# Tuning a nanobody against a YlbF family regulator

The target, a YlbF family regulator from an Anaerolineae bacterium (possibly one domain of it): MYIFMGDHIEESIATKENTKDVFRAGRALGEVLVDTPIYQEFLSALKAINSDPEIQRIAAQMRSHQSALQMGIDGQKHQDELNRLQAELEALPIVQDYRQAEMKALDLFRSLDDFISQAIGFPFAHNAHRSGCSCGG

The starting nanobody: EVQLQASGGGLVQPGGSLRLSCAASGIFVRFATMSWYRQAPGKQREVVATINIDGDTNYQDSVEGRFTISRDMAKNTVYLQMNSLKPEDTAVYFCNAERIVPPYQNYWGQGTQVTVSS

Predicted structure:
């Protein structure tokens, strides 16, 4: 008996509406994520690192030693300085603040992936990842 | 693997214009400090323009007002619009991406030649 069944007809019509609803929800999710304190703290920490004069001074020294190393001049001396500068950079409180903010943001993203994956019964982010060569962004 | 592909160089007359492009892969231009450098024959490589992650720009004095650095997040590409070109702008131009977050990362593209000649 093929009498009109509301669920059957609604499934057929809703296929296009559900696709639009999915894209709308995805956009809304992005807008909510951007506005979270966790995401904003991450962006703020990244901006702070990139504008910090001490970070810029250390980066300039590292650029100089990398250039000398590539030219084969005093290789061990320059490598030793790069290692020291790397450790100095990592010890800066502003870098440690960035790492903590980054960790919280990544945890939020992983939790979101877990929620979506659980809801659909299928690993979401892993299966949405574009496979292939790393040359395409 | 990070790759920076610079293009758009060429031969132009003084007063002419060129637009250089730097297409990035393996790194997002939004989260890196992007710069254009140039190197004239017999000279050291020098920074010409920089755009940080905030979108704030800095220019070498000799090009300020004539050159504009910009980026397109959707295409993951950085541009250098070069107007009012002069013979002293003749150089190989290089795109650079820098991530200061440890470990420190610095990537260079292949150069693109710009020649300004009458």
């Amino acid at each position: 008996m093929y009498i009109f069944m509301g669920d059957h007809i609604e499934e057929s019509i809703a296929t296009k509406e559900n696709t639009k609803d999915v894209f709308r929800a995805g956009r809304a999710l992005g807008e909510v994520l951007v506005d979270t304190p966790i995401y904003q703290e991450f962006l703020s920490a990244l901006k702070a690192i990139n504008s910090d004069p001490e970070i810029q001074r250390i980066a300039a020294q590292m650029r100089s030693h990398q250039s000398a190393l590539q030219m084969g001049i005093d290789g061990q001396k320059h490598q030793d300085e790069l290692n020291r500068l790397q450790a100095e950079l990592e010890a800066l409180p502003i870098v440690q603040d960035y790492r903590q903010a980054e960790m919280k943001a990544l945890d939020l993203f992983r939790s979101l992936d877990d929620f979506i994956s659980q809801a659909i019964g299928f690993p979401f982010a892993h299966n949405a990842h574009r496979s292939g060569c790393s040359c395409g962004g | 693997e990070v790759q920076l592909q610079a293009s758009g160089g060429g031969l132009v007359q003084p007063g002419g214009s060129l637009r250089l492009s730097c297409a990035a892969s393996g790194i997002f231009v939004r989260f890196a400090t992007m710069s254009w450098y140039r190197q004239a024959p017999g000279k050291q490589r020098e920074v010409v323009a920089t755009i940080n992650i905030d979108g704030d720009t800095n220019y070498q004095d000799s090009v300020e007002g004539r050159f504009t650095i910009s980026r397109d997040m959707a295409k993951n590409t950085v541009y250098l619009q070069m107007n009012s070109l002069k013979p002293e702008d003749t150089a190989v131009y290089f795109c650079n991406a820098e991530r200061i977050v440890p470990p420190y990362q610095n990537y260079w593209g292949q150069g693109t030649q710009v020649t300004v000649s009458s």

The site lies on the target's helices, where hydrophobic residues such as L46, I49, M62, L89 and V95 mix with polar ones such as N50, R63 and Q86. The nanobody meets it mainly through CDR3, with help from CDR1 and CDR2. Numbering is sequential along each chain and follows no antibody scheme, and every mutation is in the binder. All structures and binding changes are computed predictions, not measurements.

## Acidic residues in CDR3 and CDR2

The binder's E98, in CDR3, forms a salt bridge with target R63. Does the E98W variant retain less affinity than the running best, here the starting design?

Yes, it is predicted to retain less, and no reliable bound arrangement emerges. A bulky, neutral tryptophan probably cannot replace the charge pairing.

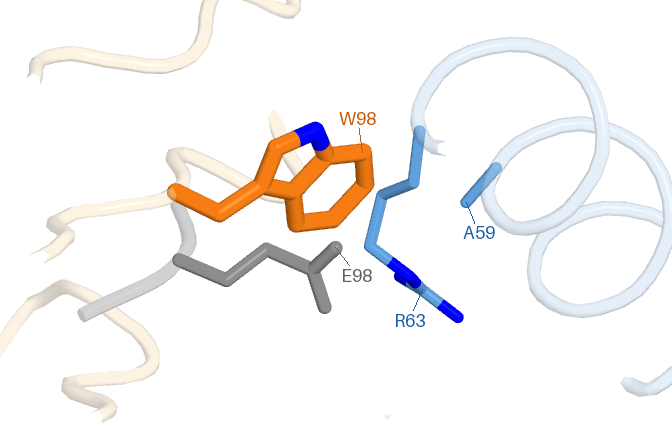
E98W is shown near target A59 and R63, with the old side chain gray, the new one orange and target residues blue. These views use one predicted model apiece and draw its polar contacts as dashes; the text follows the consensus of the predictions, so the two can differ.

In CDR2, D54 rests against target K47 and pairs with its charge. Is the D54W variant worse at binding than the running best?

No, its predicted binding is equivalent, so D54 stays. The tryptophan touches target L46, K47 and N50, and this broader contact may offset the lost salt bridge.

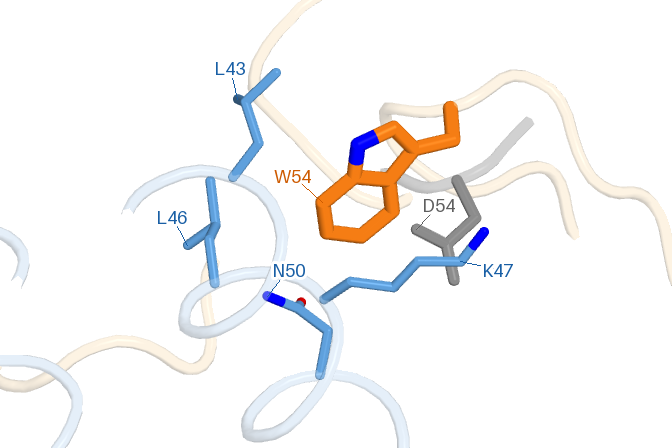
D54W is shown with target L43, L46, K47 and N50.

## CDR3 against the helices

The binder's I100 touches target I49 and I55, while its P102 meets target L89, E90 and V95 and makes a backbone hydrogen bond to target R99. Does I100L/P102V show enhanced affinity over the running best?

No, predicted affinity is comparable, and neither mutation is kept. The leucine now meets target N50 and the valine target E90 and R99, suggesting some tolerance for similarly sized aliphatic residues.

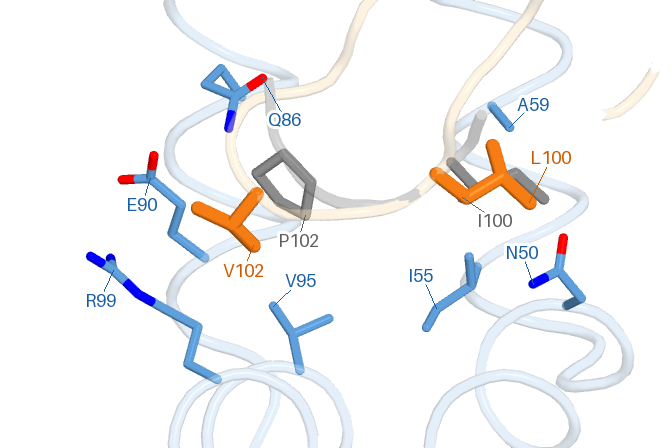
I100L/P102V appears among target N50, I55, E90, V95 and R99.

The binder's E98 pairs with target R63, and its Y104 lies against target A59, M62 and Q66, with a backbone hydrogen bond to Q86. Suppose E98I/Y104G were introduced. What would happen to binding?

It would be expected to weaken greatly, and the binder's placement becomes uncertain. Losing either the charge or the ring could be responsible.

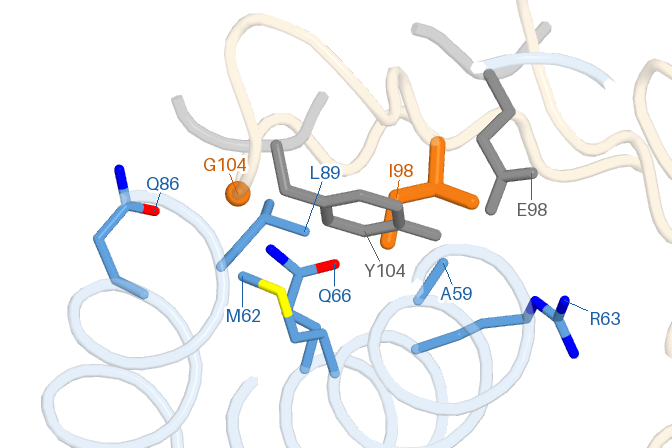
E98I/Y104G is shown with target A59, M62, R63, Q66 and Q86.

The binder's P102 nestles against target L89, E90 and V95. Does the P102Y variant retain less affinity than the running best?

Yes, its computed affinity is lower, with no dependable pose. Since valine is tolerated here alongside I100L, tyrosine may simply be too large.

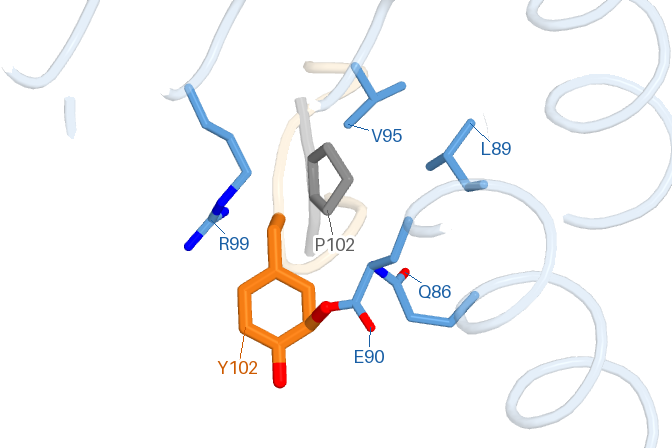
P102Y appears beside target Q86, L89, E90, V95 and R99.

The neighboring P103 only grazes target Q86 and R99. Is the P103R variant worse at binding than the running best?

No, it is predicted to be better, and it becomes the running best. The arginine lies along target Q86 and forms a salt bridge with target E90. Binder P102 trades its packing for a backbone hydrogen bond to target Q86, while binder I100 and V101 pick up target L89 and V95, respectively. The gain may come from the new side chain or from the loop resettling once a rigid proline is gone.

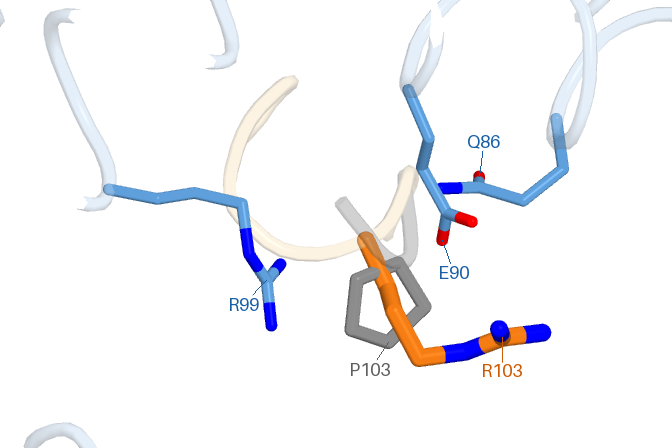
P103R is shown with target Q86, E90 and R99.

The binder's own R99 just brushes target Y98. Does adding R99I enhance affinity over the running best?

No, modelled affinity is comparable, and the arginine stays. Isoleucine finds no consistent partner on the target, so this position probably contributes little.

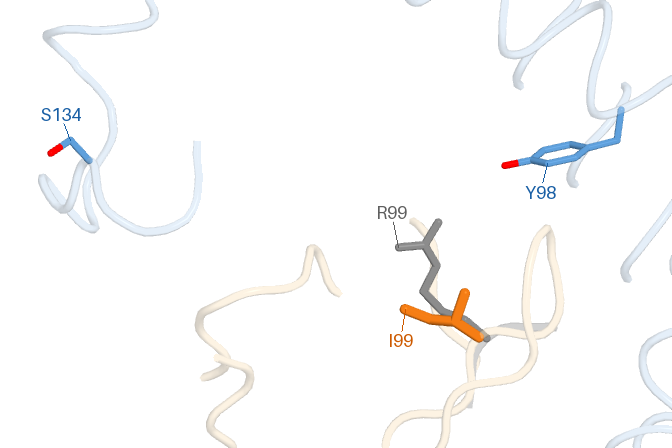
R99I is shown with target Y98 and S134.

In CDR1, T33 now only skims target N50, while V101 in CDR3 sits against target I49, V95 and Y98. Suppose T33Q/V101I were introduced. What would happen to binding?

It would likely weaken, according to the prediction. The glutamine makes no stable contact, the isoleucine adds target L89, and binder I53 loses target N50. Either larger side chain might disturb the fit.

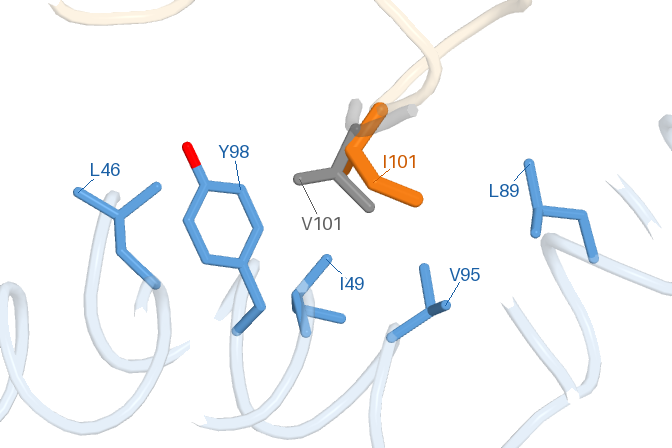
V101I appears among target L46, I49, L89, V95 and Y98.

## Around target M62 and Q86

In the running best, Y104 touches target M62 and makes a backbone hydrogen bond to target Q86. Does the Y104Q variant retain less affinity?

Yes, it is predicted to retain far less, and it cannot be placed with confidence. A flexible, polar glutamine probably lacks the broad surface that seats tyrosine against the methionine.

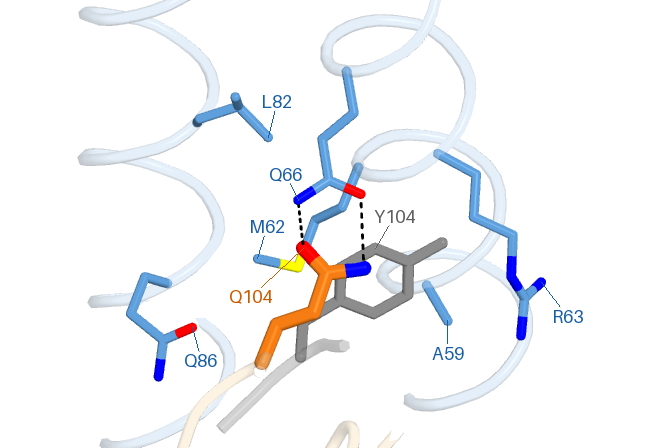
Y104Q is shown with target A59, M62, R63, Q66 and Q86.

Binder P102 and Y104 both make backbone hydrogen bonds to target Q86, and the tyrosine also meets target M62. Is P102A/Y104F worse at binding than the running best?

Yes, it is far worse in the prediction. Both hydrogen bonds survive and phenylalanine touches target A59, M62, R63 and Q66, but binder I100 loses target A59 and binder V101 loses target I49 and V95. That loosened hydrophobic grip may be the cause, though the missing proline and the missing hydroxyl cannot be judged separately.

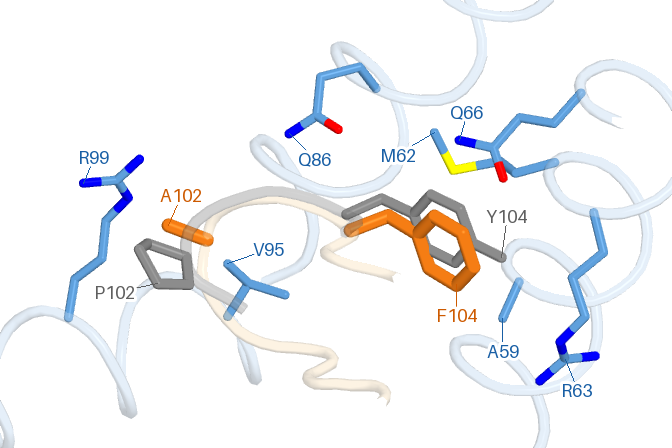
P102A/Y104F appears with target A59, M62, R63, Q66, Q86 and R99.

The binder's R103 contacts target Q86 and pairs with target E90. Does R103T show enhanced affinity over the running best?

No, computed affinity is comparable, so arginine remains. Threonine keeps the contact with target Q86 but has no salt bridge. The benefit of P103R therefore probably owes more to that contact, or to removing proline, than to charge.

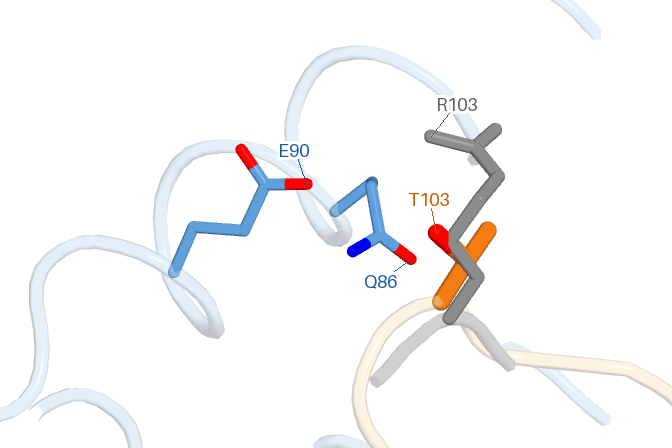
R103T is shown beside target Q86 and E90.

Binder I100 fits among target I49, I55, A59 and L89, while binder Y104 engages target M62 and Q86. Suppose I100L/Y104T were introduced. What would happen to binding?

It would be expected to fall sharply, and no trustworthy complex emerges. Given Y104Q, losing the tyrosine is the likelier cause, though leucine may contribute.

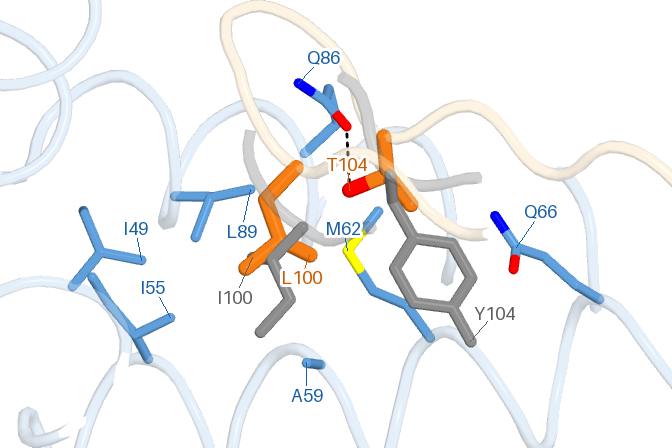
I100L/Y104T appears among target I49, I55, A59, M62, Q86 and L89.

P102Q/Y104D replaces both residues hydrogen-bonded to target Q86, including the ring against target M62. Does this variant retain less affinity than the running best?

Yes, predicted affinity is much lower, and the pose is unresolved. Aspartate plausibly suits the methionine's greasy surface poorly, while the glutamine's share is unknown.

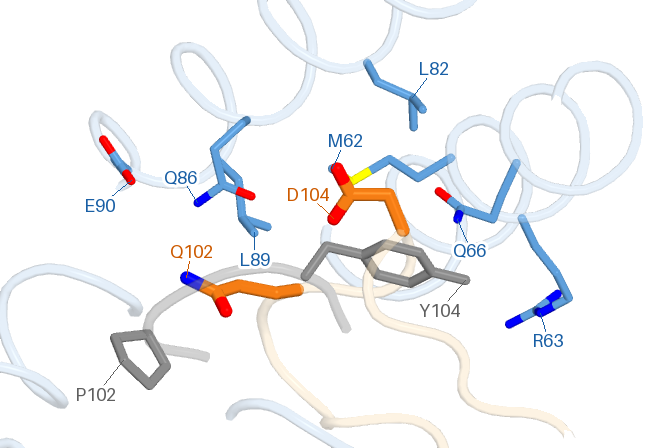
P102Q/Y104D is laid onto the earlier design's pose, near target M62, R63, Q66, Q86 and E90.

Binder V101 touches target I49, V95 and Y98, and binder Y104 holds target M62 and Q86. Is V101I/Y104P worse at binding than the running best?

Yes, it is modelled as much worse, and the binder shifts position. The isoleucine exchanges target I49 for L89 and R99. The proline touches target A59 and M62, with its backbone bond going to target Q66 instead of Q86. Binder I100 and R103 also lose contacts, suggesting a poorly seated loop.

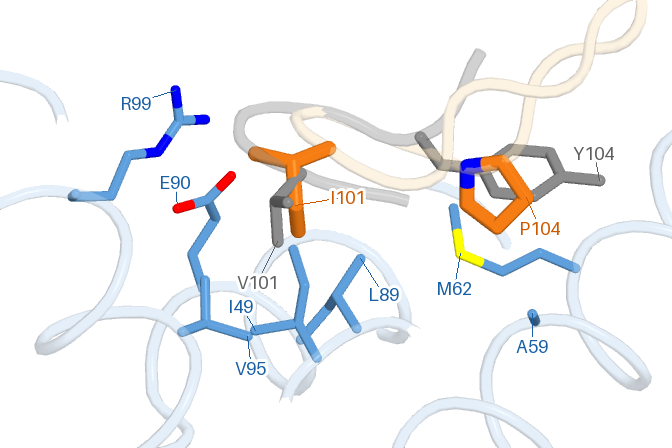
V101I/Y104P is shown with target I49, A59, M62, L89, V95 and R99.

## The hydrophobic patch and its flanks

Binder I100 reaches target I49, I55, A59 and L89, and binder V101 covers target I49, V95 and Y98. Does I100V/V101P show enhanced affinity over the running best?

No, predicted affinity is diminished. The shorter valine keeps only target A59 and L89, and the proline loses target Y98. The pair probably leaves this hydrophobic surface underfilled.

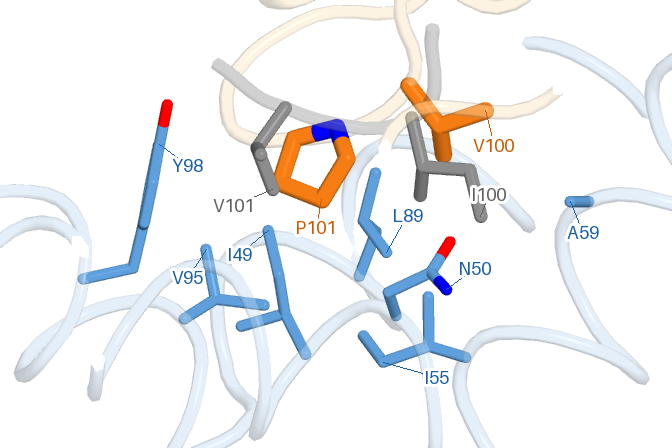
I100V/V101P appears among target I49, I55, A59, L89, V95 and Y98.

Suppose V101Y alone replaced the valine that meets target I49, V95 and Y98. What would happen to binding?

It would be expected to weaken. Tyrosine keeps those partners and adds a hydrogen bond to target R99, so the contacts do not explain the loss. Its bulk may strain the fit.

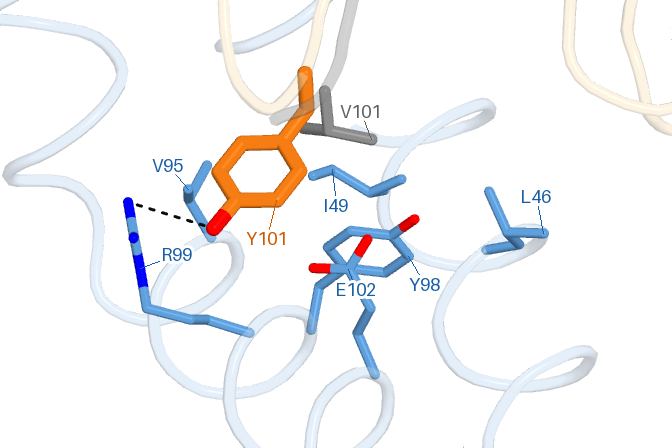
V101Y is shown with target I49, V95, Y98 and R99.

In CDR1, F31 leans on target L43 and L46, while N106 in CDR3 hardly reaches target R63 and Q66. Does F31L/N106L retain less affinity than the running best?

No, it is predicted to hold more, and both mutations are kept. Binder L31 meets target F42 and L46, binder L106 settles against target R63 and Q66, and binder T33 regains a hydrogen bond to target N50. Leucine can lie along the carbon stems of long polar side chains, which may help at 106, but neither mutation can be credited alone.

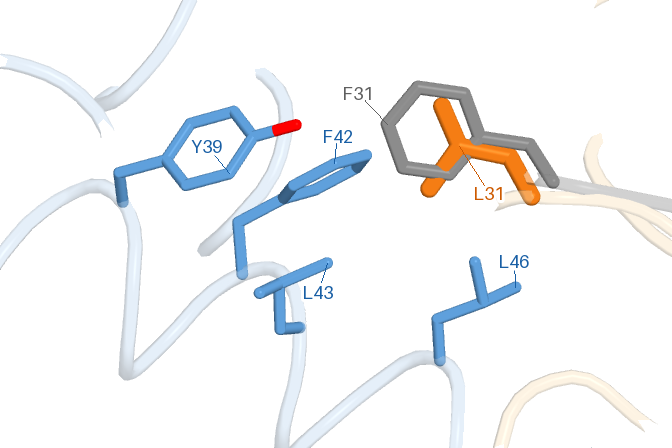
F31L appears beside target Y39, F42, L43 and L46.

## The whole interface

The best design overall carries F31L/P103R/N106L. It is predicted to bind far better than the starting nanobody, with moderate confidence in the modelled interface.

Its sequence: EVQLQASGGGLVQPGGSLRLSCAASGIFVRLATMSWYRQAPGKQREVVATINIDGDTNYQDSVEGRFTISRDMAKNTVYLQMNSLKPEDTAVYFCNAERIVPRYQLYWGQGTQVTVSS

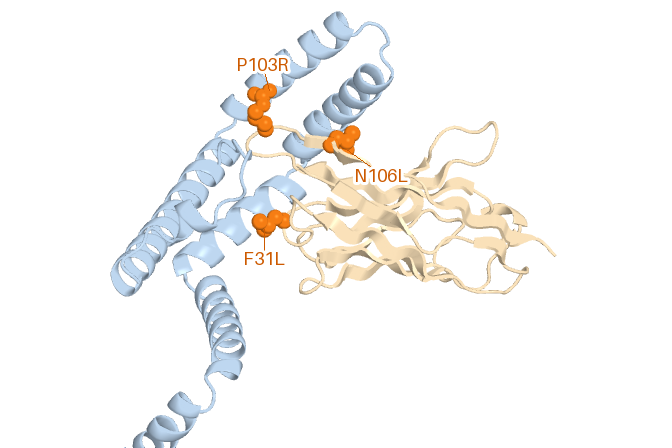
The final complex shows the target in pale blue and the binder in pale orange, with the mutated side chains as orange spheres.

What does this target want from a binder?

The predictions favor an interface carried by CDR3. Branched hydrophobic residues, I100 and V101, cover the target patch around I49, L89 and V95. An acidic E98 faces target R63, and Y104 lies against target M62 with a backbone bond to target Q86. At binder position 103, arginine and threonine serve about equally, so charge seems optional. On the flanks, leucines at binder positions 31 and 106 are favored as a pair, while 54 and 99 each tolerate the substitution tried.

The predictions argue against large aromatic residues at binder positions 98, 101 and 102, and against trimming 100 and 101 together. Above all, they favor keeping Y104: every variant that replaces it fares far worse, although only Y104Q tests that position alone.